Student: The site on the toxin MazF, from Lactobacillaceae, mixes greasy helix and strand surfaces with charged and polar side chains. How can a nanobody cover the former while satisfying the latter?

The target is: MSKNIATAYVRFVQVSGGKRRPIFILQETEDKVFFFDITTKFKNKAEEIKKHYFEIKEYENTGLKKHSWIDTYRRYSVSKKDTNVKHIGRLSDQDIHRLVKFLRKNAKK

The starting nanobody is: EVQLVESGGGVVQPGGSLRLSCAASGFSIETYIVYWYRQAAGIERELIASIDIADFAQYVKSVKGRFTISRDNSENTMYLQMNSLRAEDTGLYYCAKSKNFFVISSPNDGKENLYWGQGTLVTVSS

Here is the predicted structure of the unmutated complex.
Amino acid sequence: MSKNIATAYVRFVQVSGGKRRPIFILQETEDKVFFFDITTKFKNKAEEIKKHYFEIKEYENTGLKKHSWIDTYRRYSVSKKDTNVKHIGRLSDQDIHRLVKFLRKNAKK
Amino acid sequence: EVQLVESGGGVVQPGGSLRLSCAASGFSIETYIVYWYRQAAGIERELIASIDIADFAQYVKSVKGRFTISRDNSENTMYLQMNSLRAEDTGLYYCAKSKNFFVISSPNDGKENLYWGQGTLVTVSS
């Protein structure tokens, strides 16, 4: 099955270096990946921000090691030419259905 | 059984508009990436628009600003609104869905990972 959880190395713009982050892939084209960030940093966010964080419940095939949320506030994209995308797992079918319901509920606001 | 049925094709003059529909059955359209492709005579079937589970749309350059993909999840139906139609838009239009949530959109790399409709013909002529 195709993997929609990956890590991607994102380079800083003004300084050397970068950061490898877990991501949830919305769509992958020949040259780009469109994604939401995955984060473990939930507890200290403002409530207005927290309502955009989707809690992942089923971890068996995700490749994620820690309790994690999908940050659905903003969609990102990276060029595959500019970053190495390493596919590590997939969100369960049940969590996909929950995520879709979550996205539709938030879109009504 | 997964089915995708396109409708709304027809003959239209340049500058005109059409709305295509893709009625889905056997799956919930909101849980997959869904696509519009077109095939003109003499060329390979090309991706023209997609919409992901978060309702973000992508378009190829030749249709961006003229075509709008959308989805009505309550009717399990995807749409393609085509405005400012040109002769080069003539072709057979297919809707497709990913077999999995993750799909490569290249016309040649991703086609085996899609379920396809039967197509609806759009003819743009004077």
């Amino acid at each position: 099955m195709s993997k929609n959880i990956a890590t991607a190395y994102v380079r800083f713009v003004q300084v050397s270096g970068g950061k490898r982050r877990p991501i949830f892939i919305l769509q992958e084209t020949e040259d780009k990946v469109f994604f939401f960030d995955i984060t473990t940093k939930f507890k200290n966010k403002a409530e207005e921000i927290k309502k955009h964080y989707f809690e992942i419940k089923e971890y068996e095939n995700t490749g994620l090691k820690k309790h994690s949320w999908i940050d659905t506030y903003r969609r990102y994209s990276v060029s595959k030419k500019d970053t190495n995308v390493k596919h590590i797992g997939r969100l369960s079918d049940q969590d996909i259905h929950r995520l879709v319901k979550f996205l539709r509920k938030n879109a009504k606001k | 059984e997964v089915q995708l049925v396109e409708s709304g094709g027809g003959v239209v003059q340049p500058g005109g508009s059409l709305r295509l529909s893709c009625a889905a059955s056997g799956f919930s359209i909101e849980t997959y990436i869904v696509y519009w492709y077109r095939q003109a005579a003499g060329i390979e079937r090309e991706l023209i628009a997609s919409i992901d589970i978060a309702d973000f749309a992508q378009y190829v350059k030749s249709v961006k600003g003229r075509f709008t993909i959308s989805r009505d999840n309550s009717e399990n139906t995807m749409y393609l609104q085509m405005n400012s139609l040109r002769a080069e838009d003539t072709g057979l239009y297919y809707c497709a869905k990913s077999k999995n949530f993750f799909v490569i959109s290249s016309p040649n790399d991703g086609k085996e990972n899609l379920y396809w409709g039967q197509g609806t013909l759009v003819t743009v002529s004077s």

Tutor: Initially, binder I53, F56 and F102 rest on hydrophobic side chains, while binder E30 and D55 pair with target R104. Every structure and outcome here is computed, with designs judged at the predicted interface, and nothing is measured. Numbering is sequential along each chain, without an antibody scheme. Swapped residues are always the binder's, and their contact partners are MazF's.

Student: The first step is F56K/F101K. F56 in CDR2 lies against L26, F36 and R75, and F101 in CDR3 against I96. What happens?

Tutor: Binding is predicted to weaken greatly, and no reliable pose emerges. Two charges probably suit these largely greasy surroundings poorly.

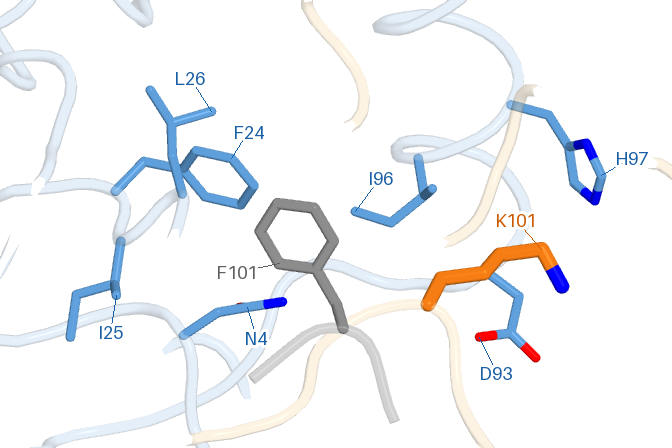
F101K is shown near target I96, with the old side chain gray, the new one orange and target residues blue. The close-ups each come from a single predicted structure, whose polar contacts are dashed; the description keeps to bonds found in a majority of the models.

Student: What about Q58N/F101P/I104V? Q58 touches F34, F101 touches I96, and I104 grazes E28.

Tutor: It comes out ahead in the prediction and becomes the parent sequence. In a shifted pose, N58 keeps F34 and hydrogen-bonds to Q27 and R75, P101 meets V100, and V104 meets I25. Binder F102 gains I96 and L99. Both polar pairing and packing may help, though no swap is isolated.

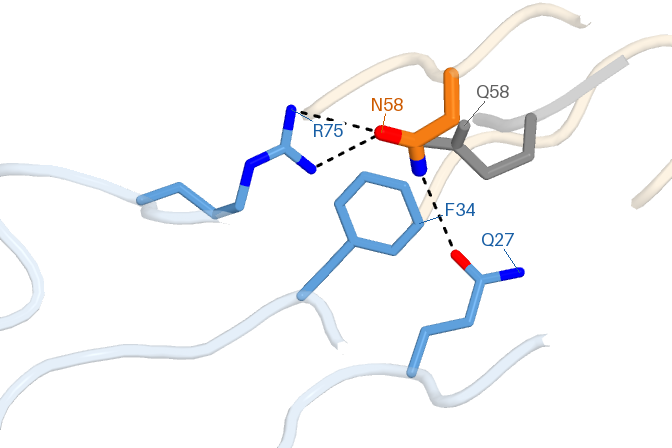
Q58N is shown with target Q27, F34 and R75.

Student: On that parent, E30D/T31V/A57P? In CDR1, E30 lies along R104 in a salt bridge and T31 touches V100, while A57 in CDR2 brushes R75.

Tutor: This is predicted to bind worse. D30 keeps the bridge and V31 adds H97, but the pose moves and binder N58 loses its bond to R75. The shorter acid may pull the loops out of place.

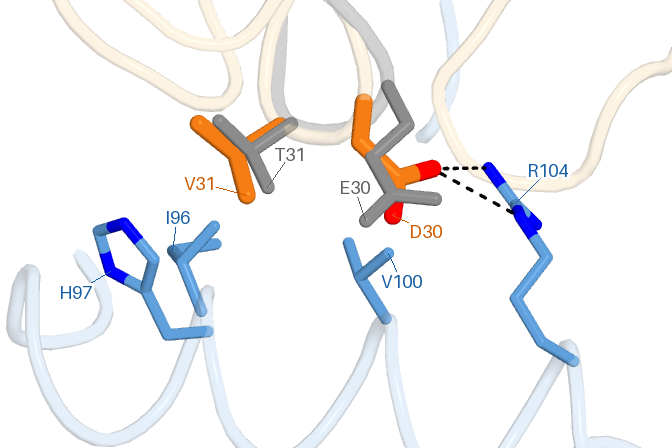
E30D/T31V is shown near target V100 and R104, with the old binder overlaid on the new pose.

Student: And T31V/N108R? T31 sits on V100, and N108 in CDR3 has no lasting partner.

Tutor: It falls far behind in the prediction. V31 spreads over I96, H97 and V100, and R108 finds no steady partner. Binder P101 loses V100 and F102 loses L99, but the contacts hardly explain so large a drop.

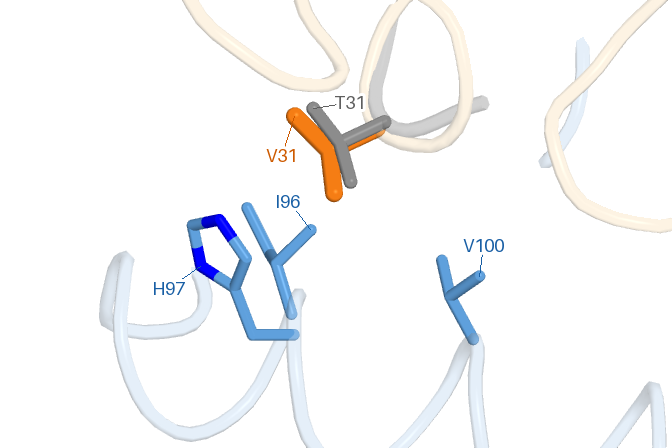
T31V is shown near target I96, H97 and V100, with the old binder overlaid on the new pose.

Student: F102 nestles among F24, L26, I96, L99, V100 and L103, while S105 skims E28. What does F102R/S105R do?

Tutor: It is predicted to diminish binding sharply. The pose shifts, with R102 bridging to D93 and R105 reaching E28 and K80. These polar contacts probably fail to repay the cost of accommodating two long, charged side chains.

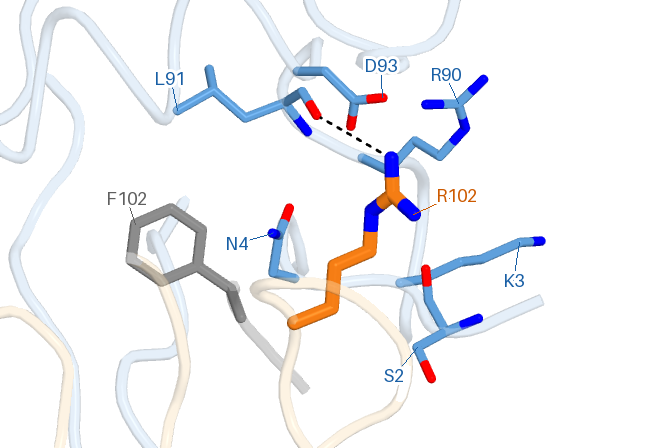
F102R is shown near target S2 and D93, with the old binder overlaid on the new pose.

Student: How about S105P/P107S in CDR3? S105 only skims E28, and P107 has no consistent contact.

Tutor: Predicted binding is much worse. Both new residues merely graze MazF, while binder V103 loses its backbone hydrogen bond with L26, and N58 its bond to R75. Relocating a proline may distort the loop.

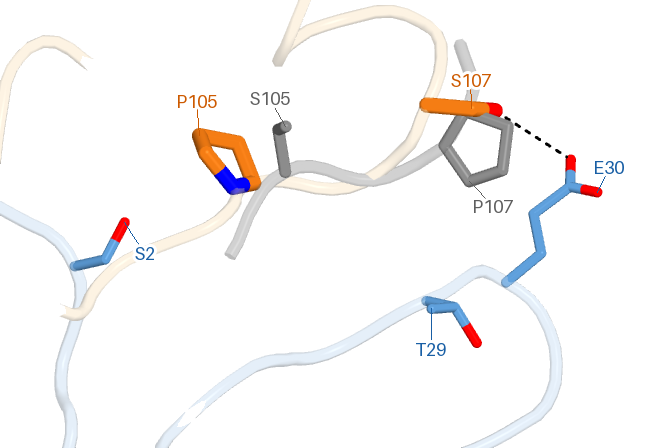
S105P/P107S is shown with target S2, T29 and E30.

Student: And I33L/A54Y, where I33 touches Q27 and A54 touches L103?

Tutor: That comes out far behind in the prediction, without a dependable pose. Tyrosine may be too large here, although leucine could also contribute.

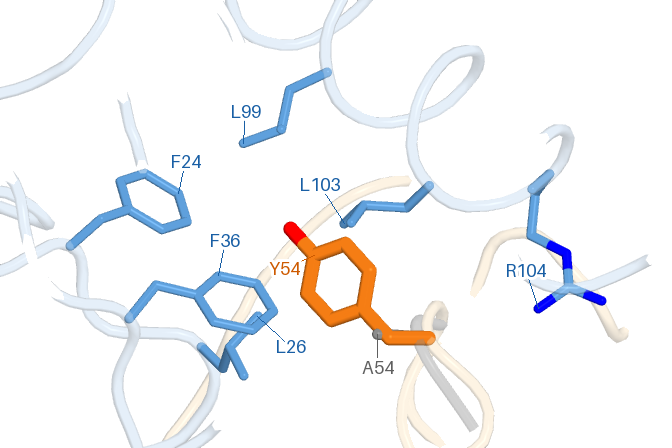
A54Y is overlaid on the parent's pose near target F36 and L103.

Student: What of F102Y/V104L? F102 occupies its hydrophobic patch, and V104 rests on I25.

Tutor: The pair is predicted to weaken binding greatly, and its placement is uncertain. A buried hydroxyl or crowding by leucine could be responsible.

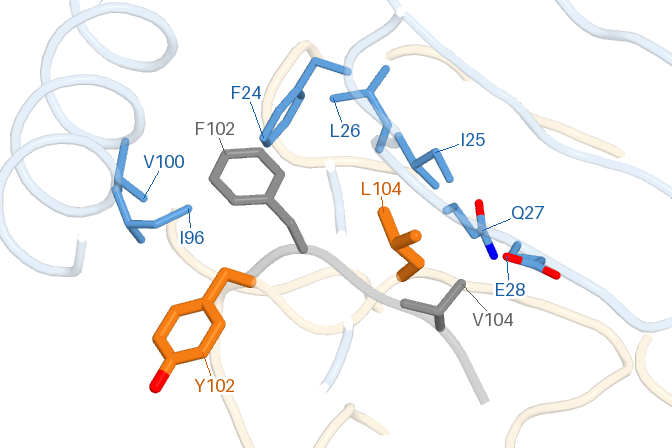
F102Y/V104L is overlaid on the parent's pose near target F24, I25 and I96.

Student: I53 touches V100 and L103 and bonds to R104 through its backbone, while D55 pairs with R104's charge. How does I53W/D55M fare?

Tutor: Far worse in predicted binding, with no trustworthy pose. Methionine cannot form the salt bridge, and tryptophan may crowd the target helix.

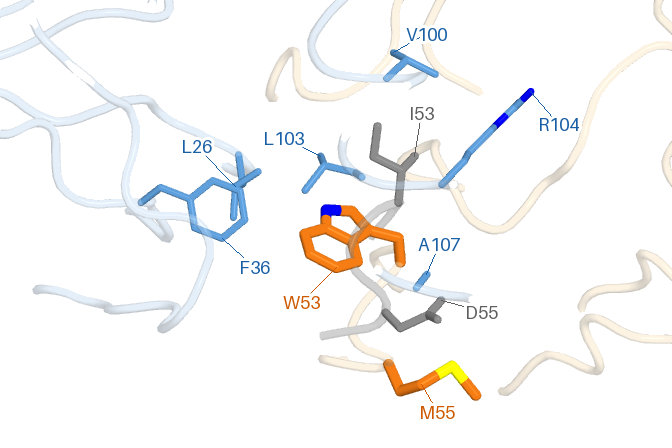
I53W/D55M is shown with target V100, L103 and R104.

Student: Consider Y35R/D52L/F56Y. Y35 brushes Q27, D52 brushes L26 and R75, and F56 leans on F36 and R75.

Tutor: Binding is predicted to diminish steeply, and no clear pose forms. Adding a positive charge and removing an acid may be unfavorable near target R75.

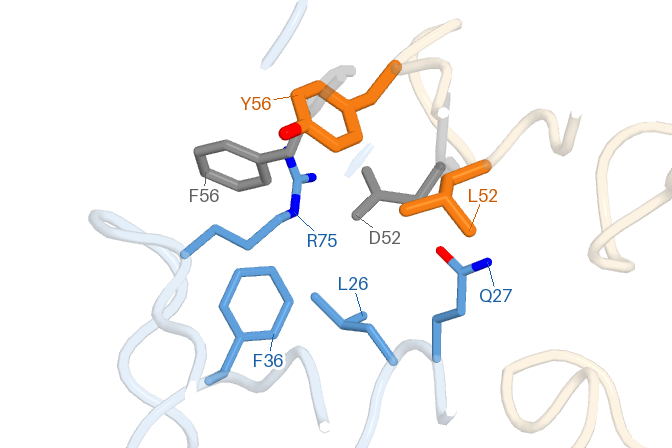
D52L/F56Y is shown with target L26, Q27, F36 and R75.

Student: What about Y35F/F102W? Y35 lightly touches Q27, and F102 sits between the target's strand and helix.

Tutor: It comes out behind in the prediction. F35 has no stable contact, while W102 keeps I96 but otherwise turns to N4 and R90. The larger ring may not fit where phenylalanine does.

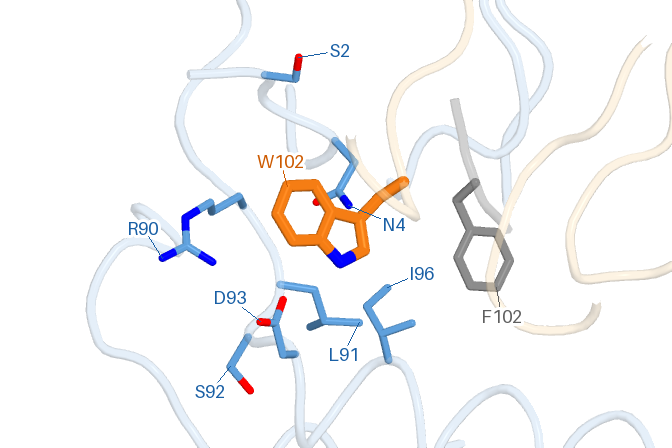
F102W is shown with target N4, R90 and I96.

Student: And I53L/N58V/V104S? I53 meets V100, L103 and R104, N58 meets Q27, F34 and R75, and V104 meets I25.

Tutor: This step is predicted to weaken binding. The pose shifts and L53 adds L99, but V58 lacks asparagine's hydrogen bonds and S104 trades I25 for Q27. Those losses plausibly outweigh the extra packing.

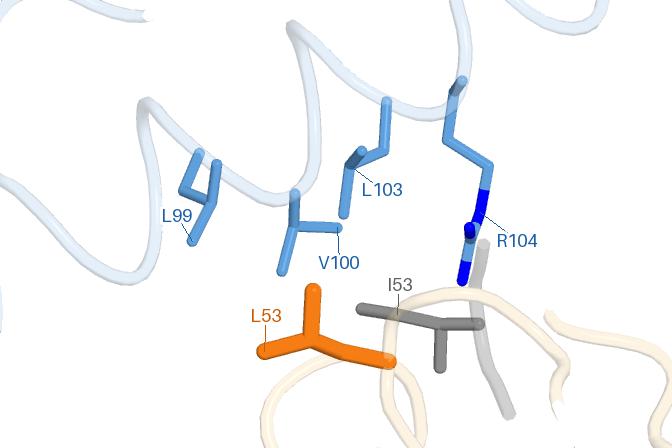
I53L is shown with target L99, V100, L103 and R104.

Student: Then I53V/F56Y/P101L? I53 and P101 both touch V100, and F56 touches F36 and R75.

Tutor: It lands far behind in the prediction. With no reliable pose the cause is unclear, though losing proline could loosen CDR3.

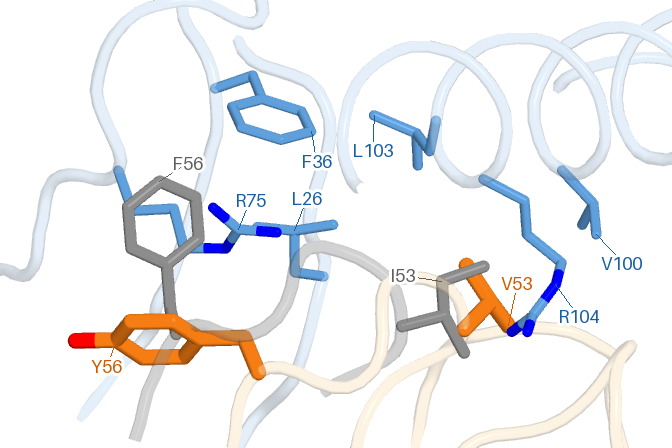
I53V/F56Y is shown with target F36, R75 and V100.

Student: What does Y35A/A54G/F102Y do? Y35 grazes Q27, A54 touches L103, and F102 covers the greasy patch.

Tutor: It is predicted to bind much worse, with no settled placement. Trimming two side chains may destabilize the loops, and the added hydroxyl is again a suspect.

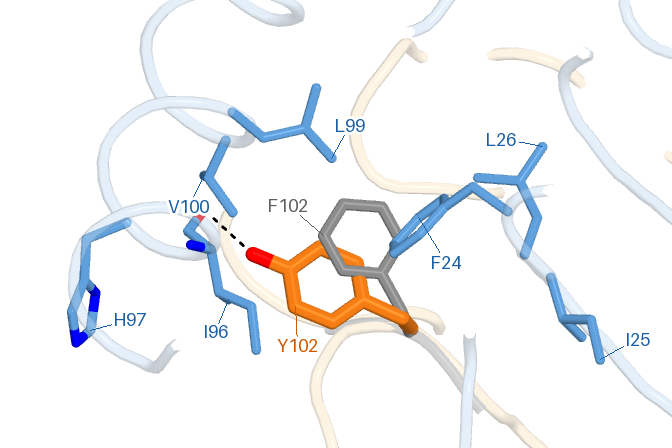
F102Y is shown with target F24, L26, I96 and L99.

Student: And S50E/S105R? S50 has only glancing contact with Q27, as S105 does with E28.

Tutor: Predicted binding weakens markedly, and the pose is unresolved. Long, charged side chains may not fit where the serines sit.

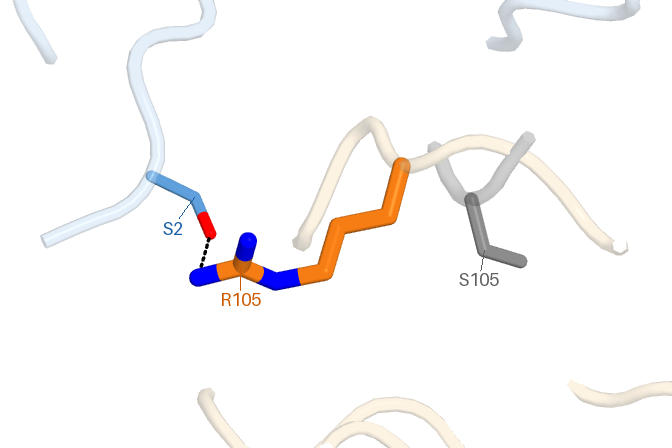
S105R is shown with target S2.

Student: How about A57P/F102G? A57 brushes R75, and F102 contacts the patch running from F24 and L26 to the helix around V100.

Tutor: It is predicted to boost binding and becomes the parent sequence. The pose shifts, G102 hydrogen-bonds to N4 through its backbone, and P57 grazes Q27 and R75. Binder E30 gains V100, T31 gains H97 and D52 gains L26, though I53 loses L103. Glycine may let CDR3 resettle while proline stiffens CDR2, but neither can take sole credit.

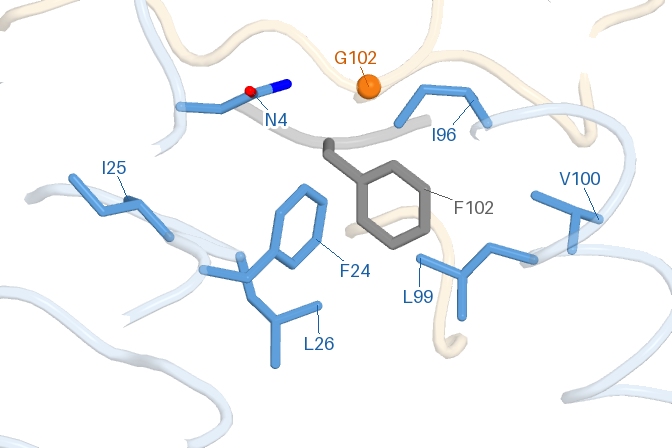
F102G is shown with target N4, F24, L26 and I96.

Student: Which design is best overall?

Tutor: That one, carrying A57P/Q58N/F101P/F102G/I104V. It is predicted to bind far better than the start, with moderate confidence in its interface.

Its sequence is: EVQLVESGGGVVQPGGSLRLSCAASGFSIETYIVYWYRQAAGIERELIASIDIADFPNYVKSVKGRFTISRDNSENTMYLQMNSLRAEDTGLYYCAKSKNPGVVSSPNDGKENLYWGQGTLVTVSS

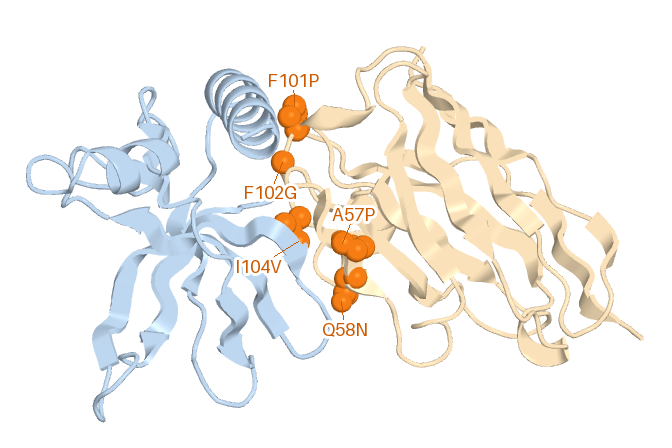
The final complex shows the target in pale blue, the binder in pale orange and side chains that differ from the start as orange spheres.

Student: So what does this target want?

Tutor: The predictions favor acids at binder 30 and 55 around target R104, and moderate hydrophobic side chains nearby: I53 on F24 and V100, A54 on F36, and F56 on L26 and R75. Target Q27 takes hydrogen bonds from binder S50, D52 and the F56 backbone, whereas binder N58's earlier bonds do not persist. In CDR3, they favor compact residues, with P101 on D93 and I96, G102 beside N4, and V104 on I25.

Designs with added bulk at binder 53, 54 or 102, positive charge at 56, 101, 102 or 105, or a proline moved from 107 to 105 all fall behind in the prediction. Those swaps come in combinations, so each is only a tentative warning.